The target was a DUF3037 domain-containing protein from Cytophagales.

Target sequence: MASPFFVRIDYGQGFLVVVLGCMATGEVRWQRRFPAVLWEMLPPEDTADLLADAFFLEHPHMANDALFRARFSADLQLALESYPAQAY

Starting nanobody sequence: QVQLVESGGGLVQPGGSLRLSCAASGFTLINFYMYWVRQAPGKGPEWLSHMQVLTGETKYTDSVKGRFTISRDNAKNTLYLQMNSLKPDDTAVYYCVALDLIRTEFEYWGQGTQVTVSS

A model of the two together, with the target as the first chain:
């Protein structure tokens, strides 16, 4: 997990699909679906923190890596801000 | 069977206080993202507060910050919302919501408890 990573968030069918992958290989390292209500009710910063909390619950050994945690949350927030609120 | 049951709502005068409880059964709160949502008449749902699982840090929407306090008692498997300095604008149905942080597509809602702030 010290290697460069990418974050992608896709929205569809009432869910956010959050992907963390290896930048160098494209390998998906973690993928989860979250109810879209998180997107609709929370500011992107707060949604990003929640998504990151879900990751760190599964990967507690990484929770103390403050640099990774800050980058991951920021990348999640940016990905969320790239998808405006669903209107249709 | 997973269930959330809210209680503690009622009629209260402006400036009063209420404590809402959310009793969970069928799962242990510690592995869930827990938050409070309210829905006032004629409005969409409004997120109020949550507790971050990993840090225990609490967050609040601006309209309730300083007046409401979220907490949980893991031994009683219960989430709380202490509401102080209540205003008529706080009148709403209040819901407790639990998101499974491991099987993240599952979320659970209580049936809601009515809070009415009126003279």

All structures and outcomes were computed, not measured by experiment.

The first design made the changes N31G+L101P in the binder. N31, in CDR1, had grazed target L57, while L101, in CDR3, had rested against A54 and L57 on a target helix. Predicted affinity fell far below that of the starting sequence, which remained the parent, the best design so far and the basis for the next. No reliable pose emerged, and neither change could be blamed alone.

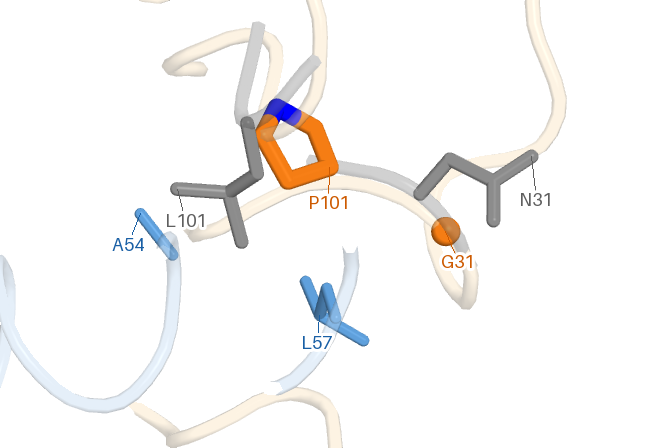
N31G+L101P near target A54 and L57, with old side chains gray, new ones orange and target residues blue. The close-ups each come from a single predicted structure, whose polar contacts are dashed; some don't hold up in repeat predictions, and the text doesn't count them.

Y33V+I102R replaced a CDR1 tyrosine lying against target L50 and a CDR3 isoleucine that brushed target R32 and L57. The variant's computed affinity decreased. It could not be placed with confidence; valine may have covered target L50 poorly, or arginine may have been ill suited beside target R32 and L57.

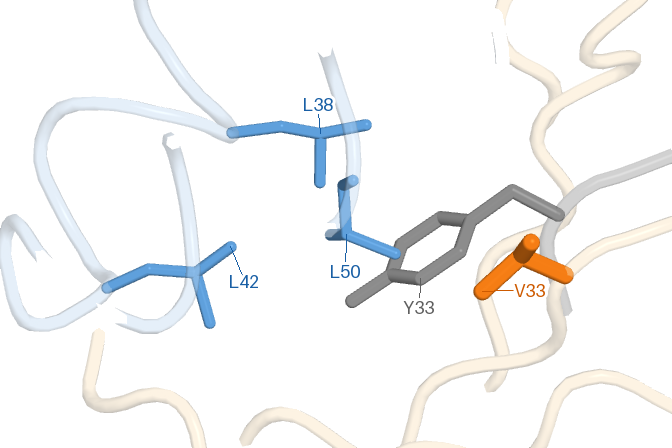
Y33V with target L38, L42 and L50.

In K59R+L99H, the original CDR2 lysine had formed salt bridges with target D46 and D49, and the CDR3 leucine had touched target P35, L38 and L50. This variant showed better predicted binding and became the parent. R59 kept both bridges and added one to target E45, while H99 met target F34, P35 and L50. Nearby, binder Y35 gained target L42, and binder W47 and L101 shifted their contacts. Broader charge pairing or the new ring contact could have explained the gain.

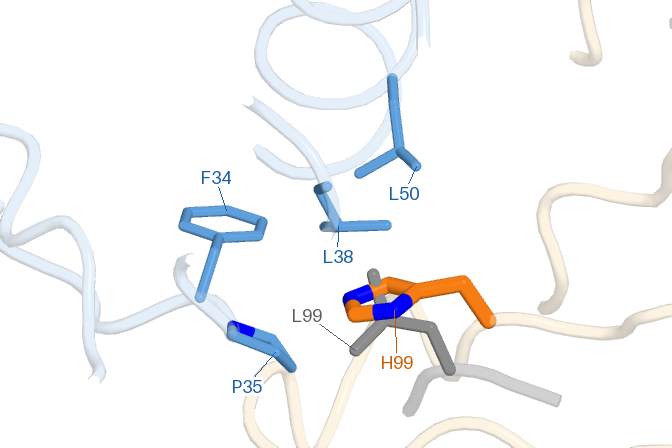
L99H with target F34, P35, L38 and L50.

Next came Y33W+E105I. Y33 had packed against target L42 and L50 and hydrogen-bonded to the backbone of target D46; E105, in CDR3, had touched target F15 and formed a salt bridge with target R33. The variant was dropped, as it was predicted to bind far worse. No dependable pose was found, but a bulkier ring and the loss of a complementary charge were both plausible causes.

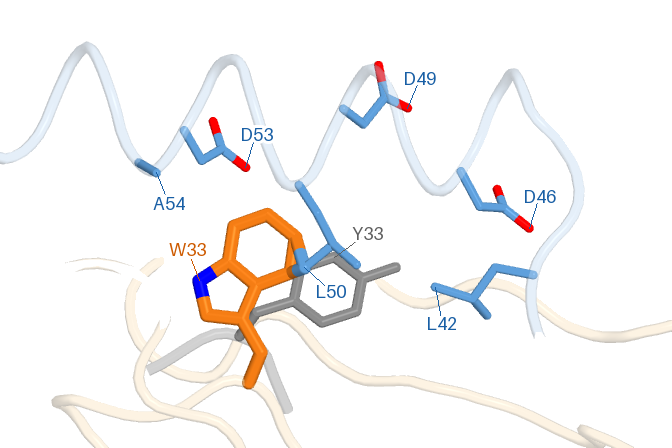
Y33W with target L42, D46, L50 and D53.

I102P+E105L altered two CDR3 residues, one resting on target L57 and the other on target F15 and R33. According to the model, the pair probably impaired recognition severely. The pose was uncertain. Leucine could not retain the salt bridge, and proline may have constrained the loop unfavorably.

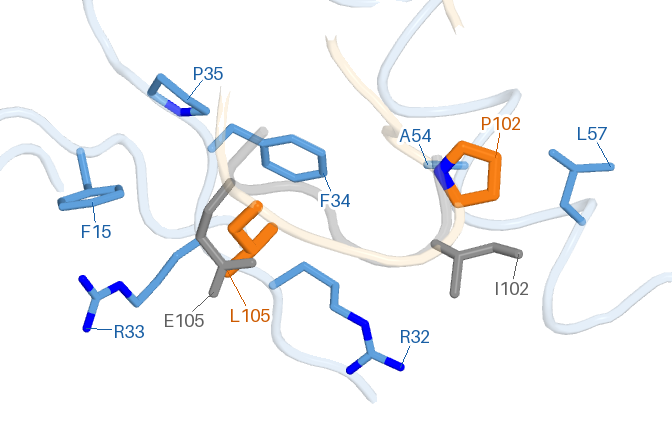
I102P+E105L with target F15, R33 and L57.

Y33R+E105Y exchanged the ring on target L42 and L50 for a positive side chain, and the acid beside target R33 for a ring. In the predictions, this was a heavy loss for binding. No credible complex formed, perhaps because a charge now faced leucines while target R33 lacked its acidic partner.

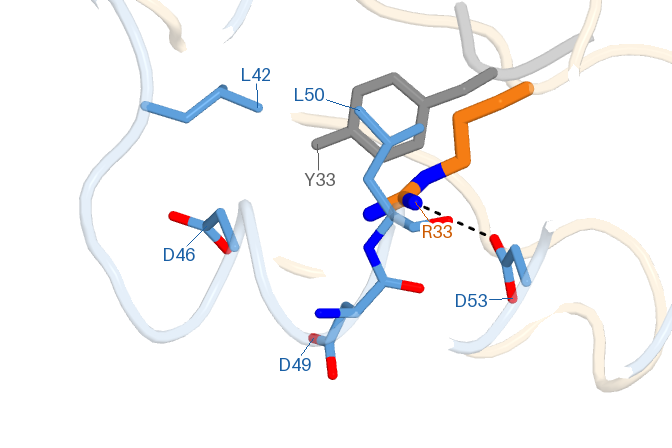
Y33R with target L42, D46, D49, L50 and D53.

L101Y+I102Y put tyrosines where L101 had contacted target L50, D53 and A54 and I102 had contacted target L57. Predicted affinity diminished sharply relative to the parent. Two adjacent rings may have been too bulky against this helix, although there was no trustworthy pose to confirm it.

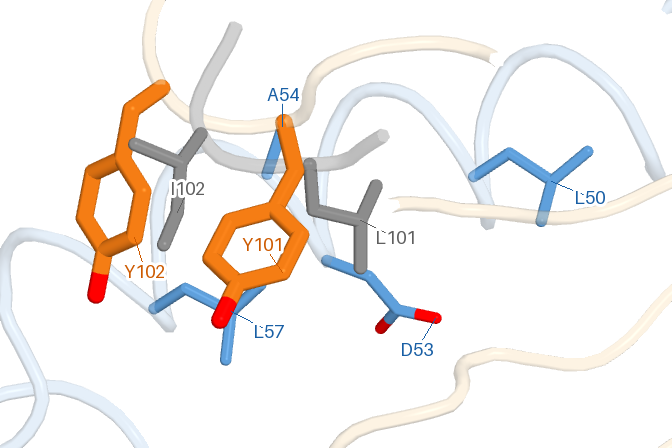
L101Y+I102Y with target L50, D53, A54 and L57.

I30V+I102R changed a CDR1 residue with no consistent target contact and the isoleucine lying on target L57. The variant's modelled affinity decreased. V30 made no lasting contact and R102 still reached target L57. Binder W47 regained target M41, but binder R59 and H99 lost their packing against target E45 and L50, respectively. A charged side chain may have suited this nonpolar contact less well.

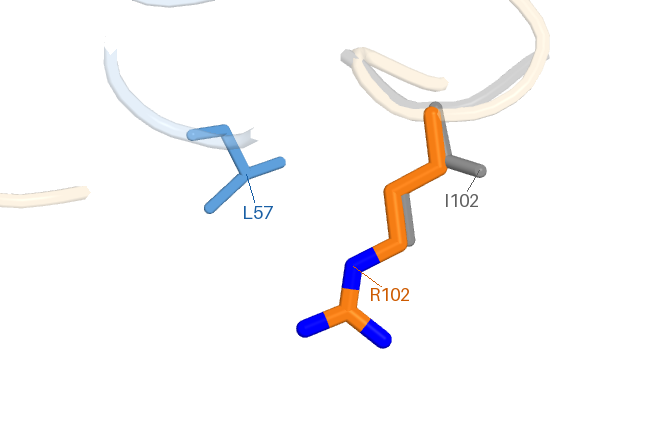
I102R with target L57.

Q52M+V53H lay in CDR2, where Q52 had only skimmed target D49 and D53, and V53 had touched target D53 and bonded to it through the binder backbone. The variant showed poorer predicted binding. M52 settled against target D49, and H53 preserved the valine's contacts. The contacts did not explain the decline, though methionine offered an acidic surface no complementary charge.

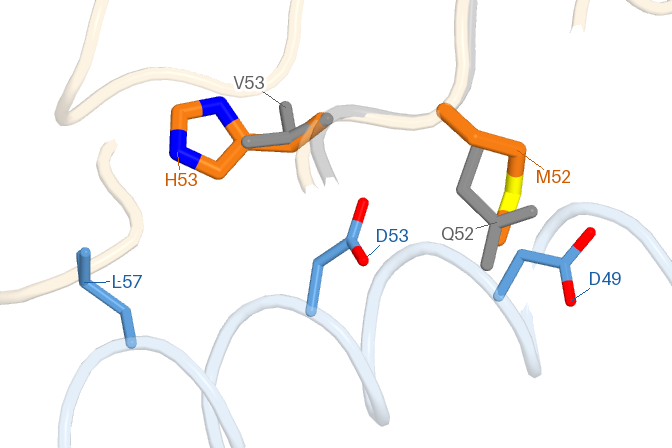
Q52M+V53H with target D49, D53 and L57.

Y33M+E105F removed the tyrosine engaging target L42, D46 and L50 and the glutamate paired with target R33. Expected to bind far worse, this design was discarded. Its placement was unresolved. Neither replacement could reproduce the original polar interactions, which may have mattered more than any nonpolar surface they supplied.

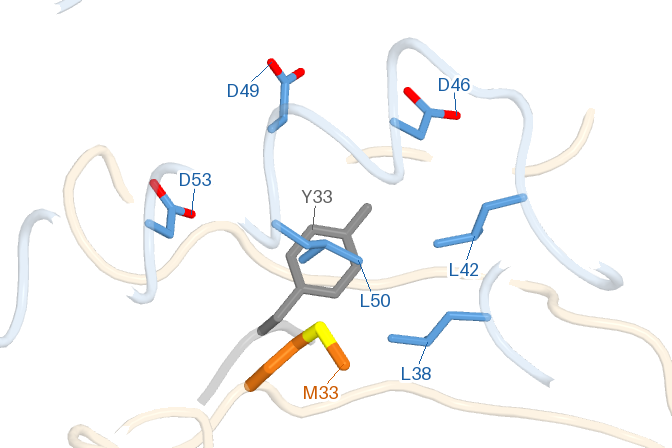
Y33M with target L38, L42, D46 and L50.

In R59S+T104I, the arginine had bridged to target E45, D46 and D49, while the CDR3 threonine had touched target F34 and hydrogen-bonded to the backbone of target R33. The model indicated that recognition was probably greatly impaired. It gave no firm pose; losing the positive charge, the threonine hydroxyl or both may have been responsible.

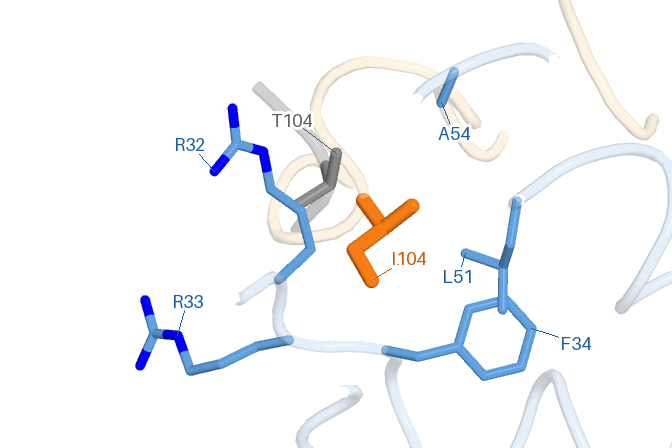
T104I with target R32, R33, F34, L51 and A54.

Q52K+L101P replaced the glutamine at the fringe of target D49 and D53 and the leucine against target L50, D53 and A54. The pair was a predicted winner for binding and became the parent. K52 formed salt bridges with both aspartates and lay against target L50, P101 met target L57, and binder Y33 gained a hydrogen bond to target D53, although binder R59 let go of target E45. The new charge pairing was a likely contributor, but neither change was tested alone. L101P had also appeared in the first design, showing that a poor result for a pair need not condemn both members.

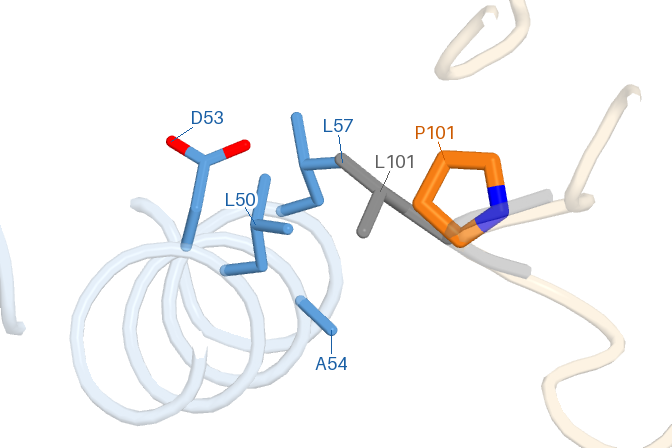
L101P with target L50, D53, A54 and L57.

Y35F+R59K removed the hydroxyl from a CDR1 ring contacting target L38, L42 and L50, and restored lysine where arginine had retained a bridge only to target D46. Predicted affinity improved over the parent, and both changes were carried forward. F35 kept the same leucine contacts, whereas K59 only grazed target D46. Binder Y33 gained target W39 and binder E107 gained target L38, while binder H99 lost target F34. Phenylalanine may have suited the leucine patch better, and the bridge from position 59 appeared dispensable in this setting.

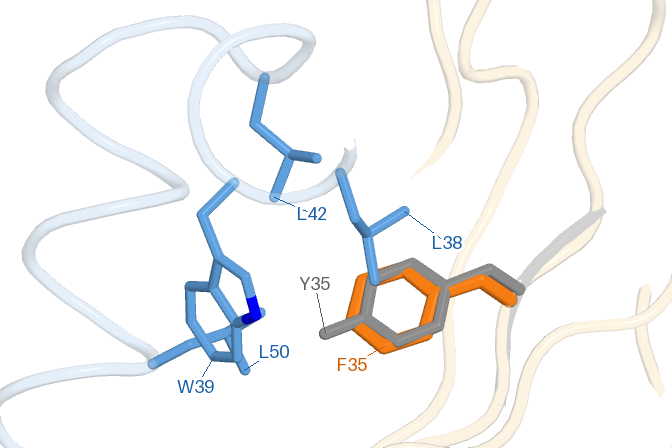
Y35F with target L38, W39, L42 and L50.

V97L+E107Y enlarged two CDR3 residues: V97 had scarcely reached target L38, and E107 had rested on target P35 and L38. The variant's computed affinity decreased. L97 now packed against target L38, Y107 met target P35 and V37, and binder H99 gained contacts too. The added packing gave no clear explanation for the loss.

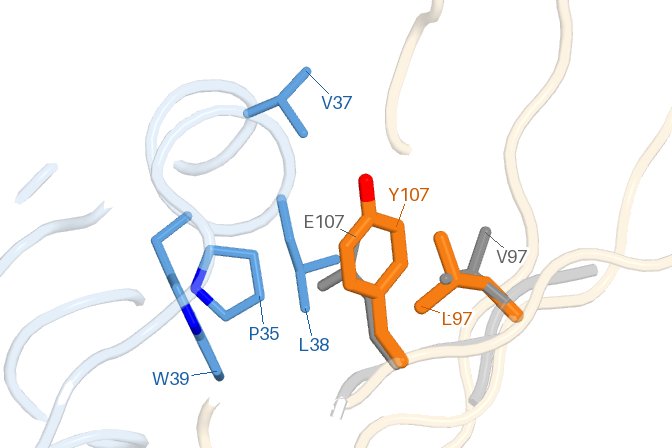
V97L+E107Y with target P35, V37, L38 and W39.

K52R+P101M replaced the lysine bridging target D49 and D53 and the proline on target L57. This variant showed poorer binding in the model. R52 bridged only to target D53, and M101 contacted target W39 and A54. Binder Y33 lost its contact with target W39 and its hydrogen bonds to the backbone of target L50 and A54. Arginine may have fitted the aspartate pair less well, or methionine may have displaced the tyrosine.

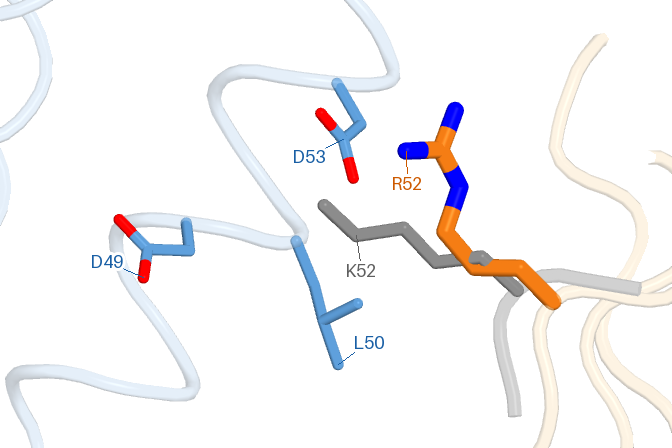
K52R with target D49, L50 and D53.

T104F+E105L altered the CDR3 segment running beside a target strand. Both original residues had hydrogen-bonded to the backbone of target R33, with T104 also touching target R32 and F34, and E105 touching target F15. The design was dropped, with far weaker binding predicted. F104 found no stable contact and L105 merely leaned on target R33, suggesting that the pairing with the strand had come apart.

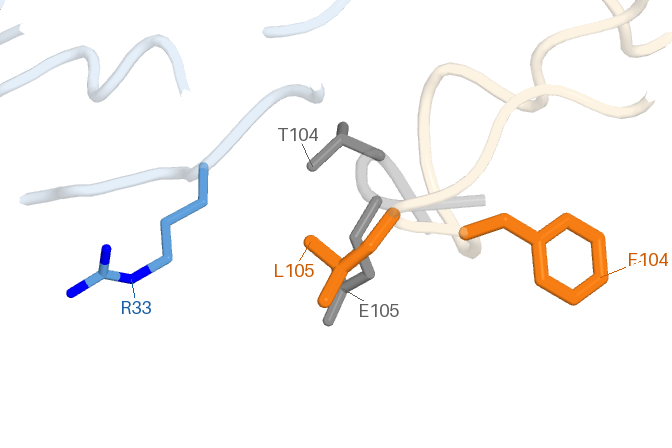
T104F+E105L near target R33, with the old binder laid onto the new pose.

Y33W+T104R changed that same threonine and a tyrosine that had contacted target W39, L50, D53 and L57, with hydrogen bonds to target D53 and the helix backbone. By the model's estimate, recognition probably suffered greatly. W33 touched target L50, D53 and A54 but made none of those bonds. R104 gained a salt bridge to target E58 and a bond to the backbone of target A54, yet sat near the like charge of target R32. Both bonds to the backbone of target R33 disappeared. The new interactions apparently could not replace those lost.

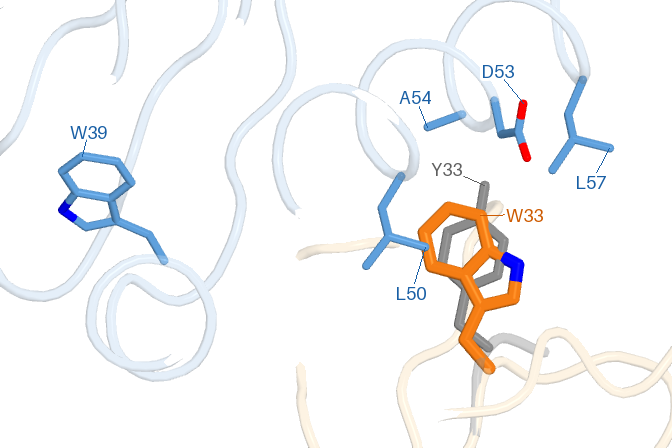
Y33W with target W39, L50, D53, A54 and L57.

V97L+I102V lengthened the side chain just reaching target L38 and shortened the one resting on target L57. The pair was a predicted loser for binding. L97 only brushed target L38 and M41, and V102 only brushed target R32 and L57. Binder Y33 also lost its bonds to the helix backbone, and binder T104 lost target R32. Trimming the isoleucine may have loosened the loop, though V97L could also have contributed.

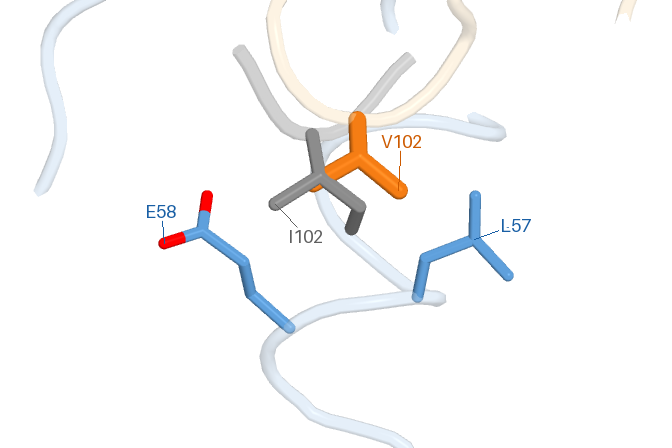
I102V with target L57 and E58.

The best design overall was the parent produced by Y35F+R59K. With position 59 back to lysine, it differed from the start by Y35F+Q52K+L99H+L101P. Its interface was modelled with confidence, and its predicted binding was far better than that of the starting nanobody.

Final sequence: QVQLVESGGGLVQPGGSLRLSCAASGFTLINFYMFWVRQAPGKGPEWLSHMKVLTGETKYTDSVKGRFTISRDNAKNTLYLQMNSLKPDDTAVYYCVAHDPIRTEFEYWGQGTQVTVSS

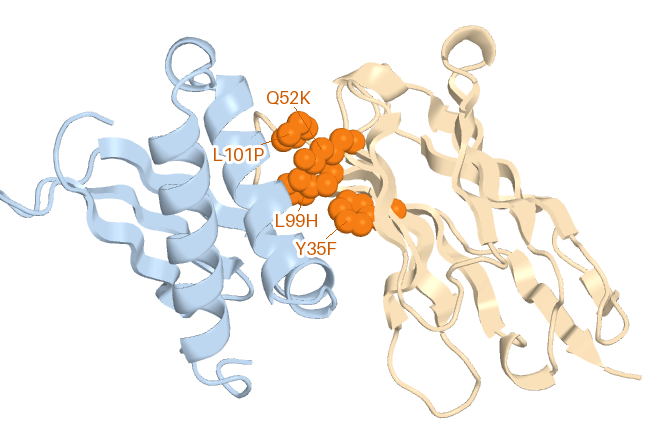
The final complex, with the target pale blue, the binder pale orange and side chains that differ from the start as orange spheres.

The predictions favored a binder that matched three target surfaces. Against the acidic helix, they favored lysine at 52 to pair with target D49 and D53, tyrosine at 33 to combine packing with hydrogen bonds, and proline and isoleucine at 101 and 102 to cover target L57. Over the nonpolar patch, they favored phenylalanine at 35 against target L38, L42 and L50, and histidine at 99 against target P35 and hydrogen-bonded to target W39, with binder framework residues V37, P45, W47 and W109 surrounding target M41. Along the strand, they favored threonine at 104 and glutamate at 105, both bonded to the backbone of target R33.

The changes to avoid, by the same predictions, were replacing binder Y33, putting bulky or nonpolar residues at 104 and 105, and making 102 charged, aromatic or smaller. Because every change came in a pair, these preferences remained inferences, but they pointed toward matched charges and preserved hydrogen bonds over added bulk.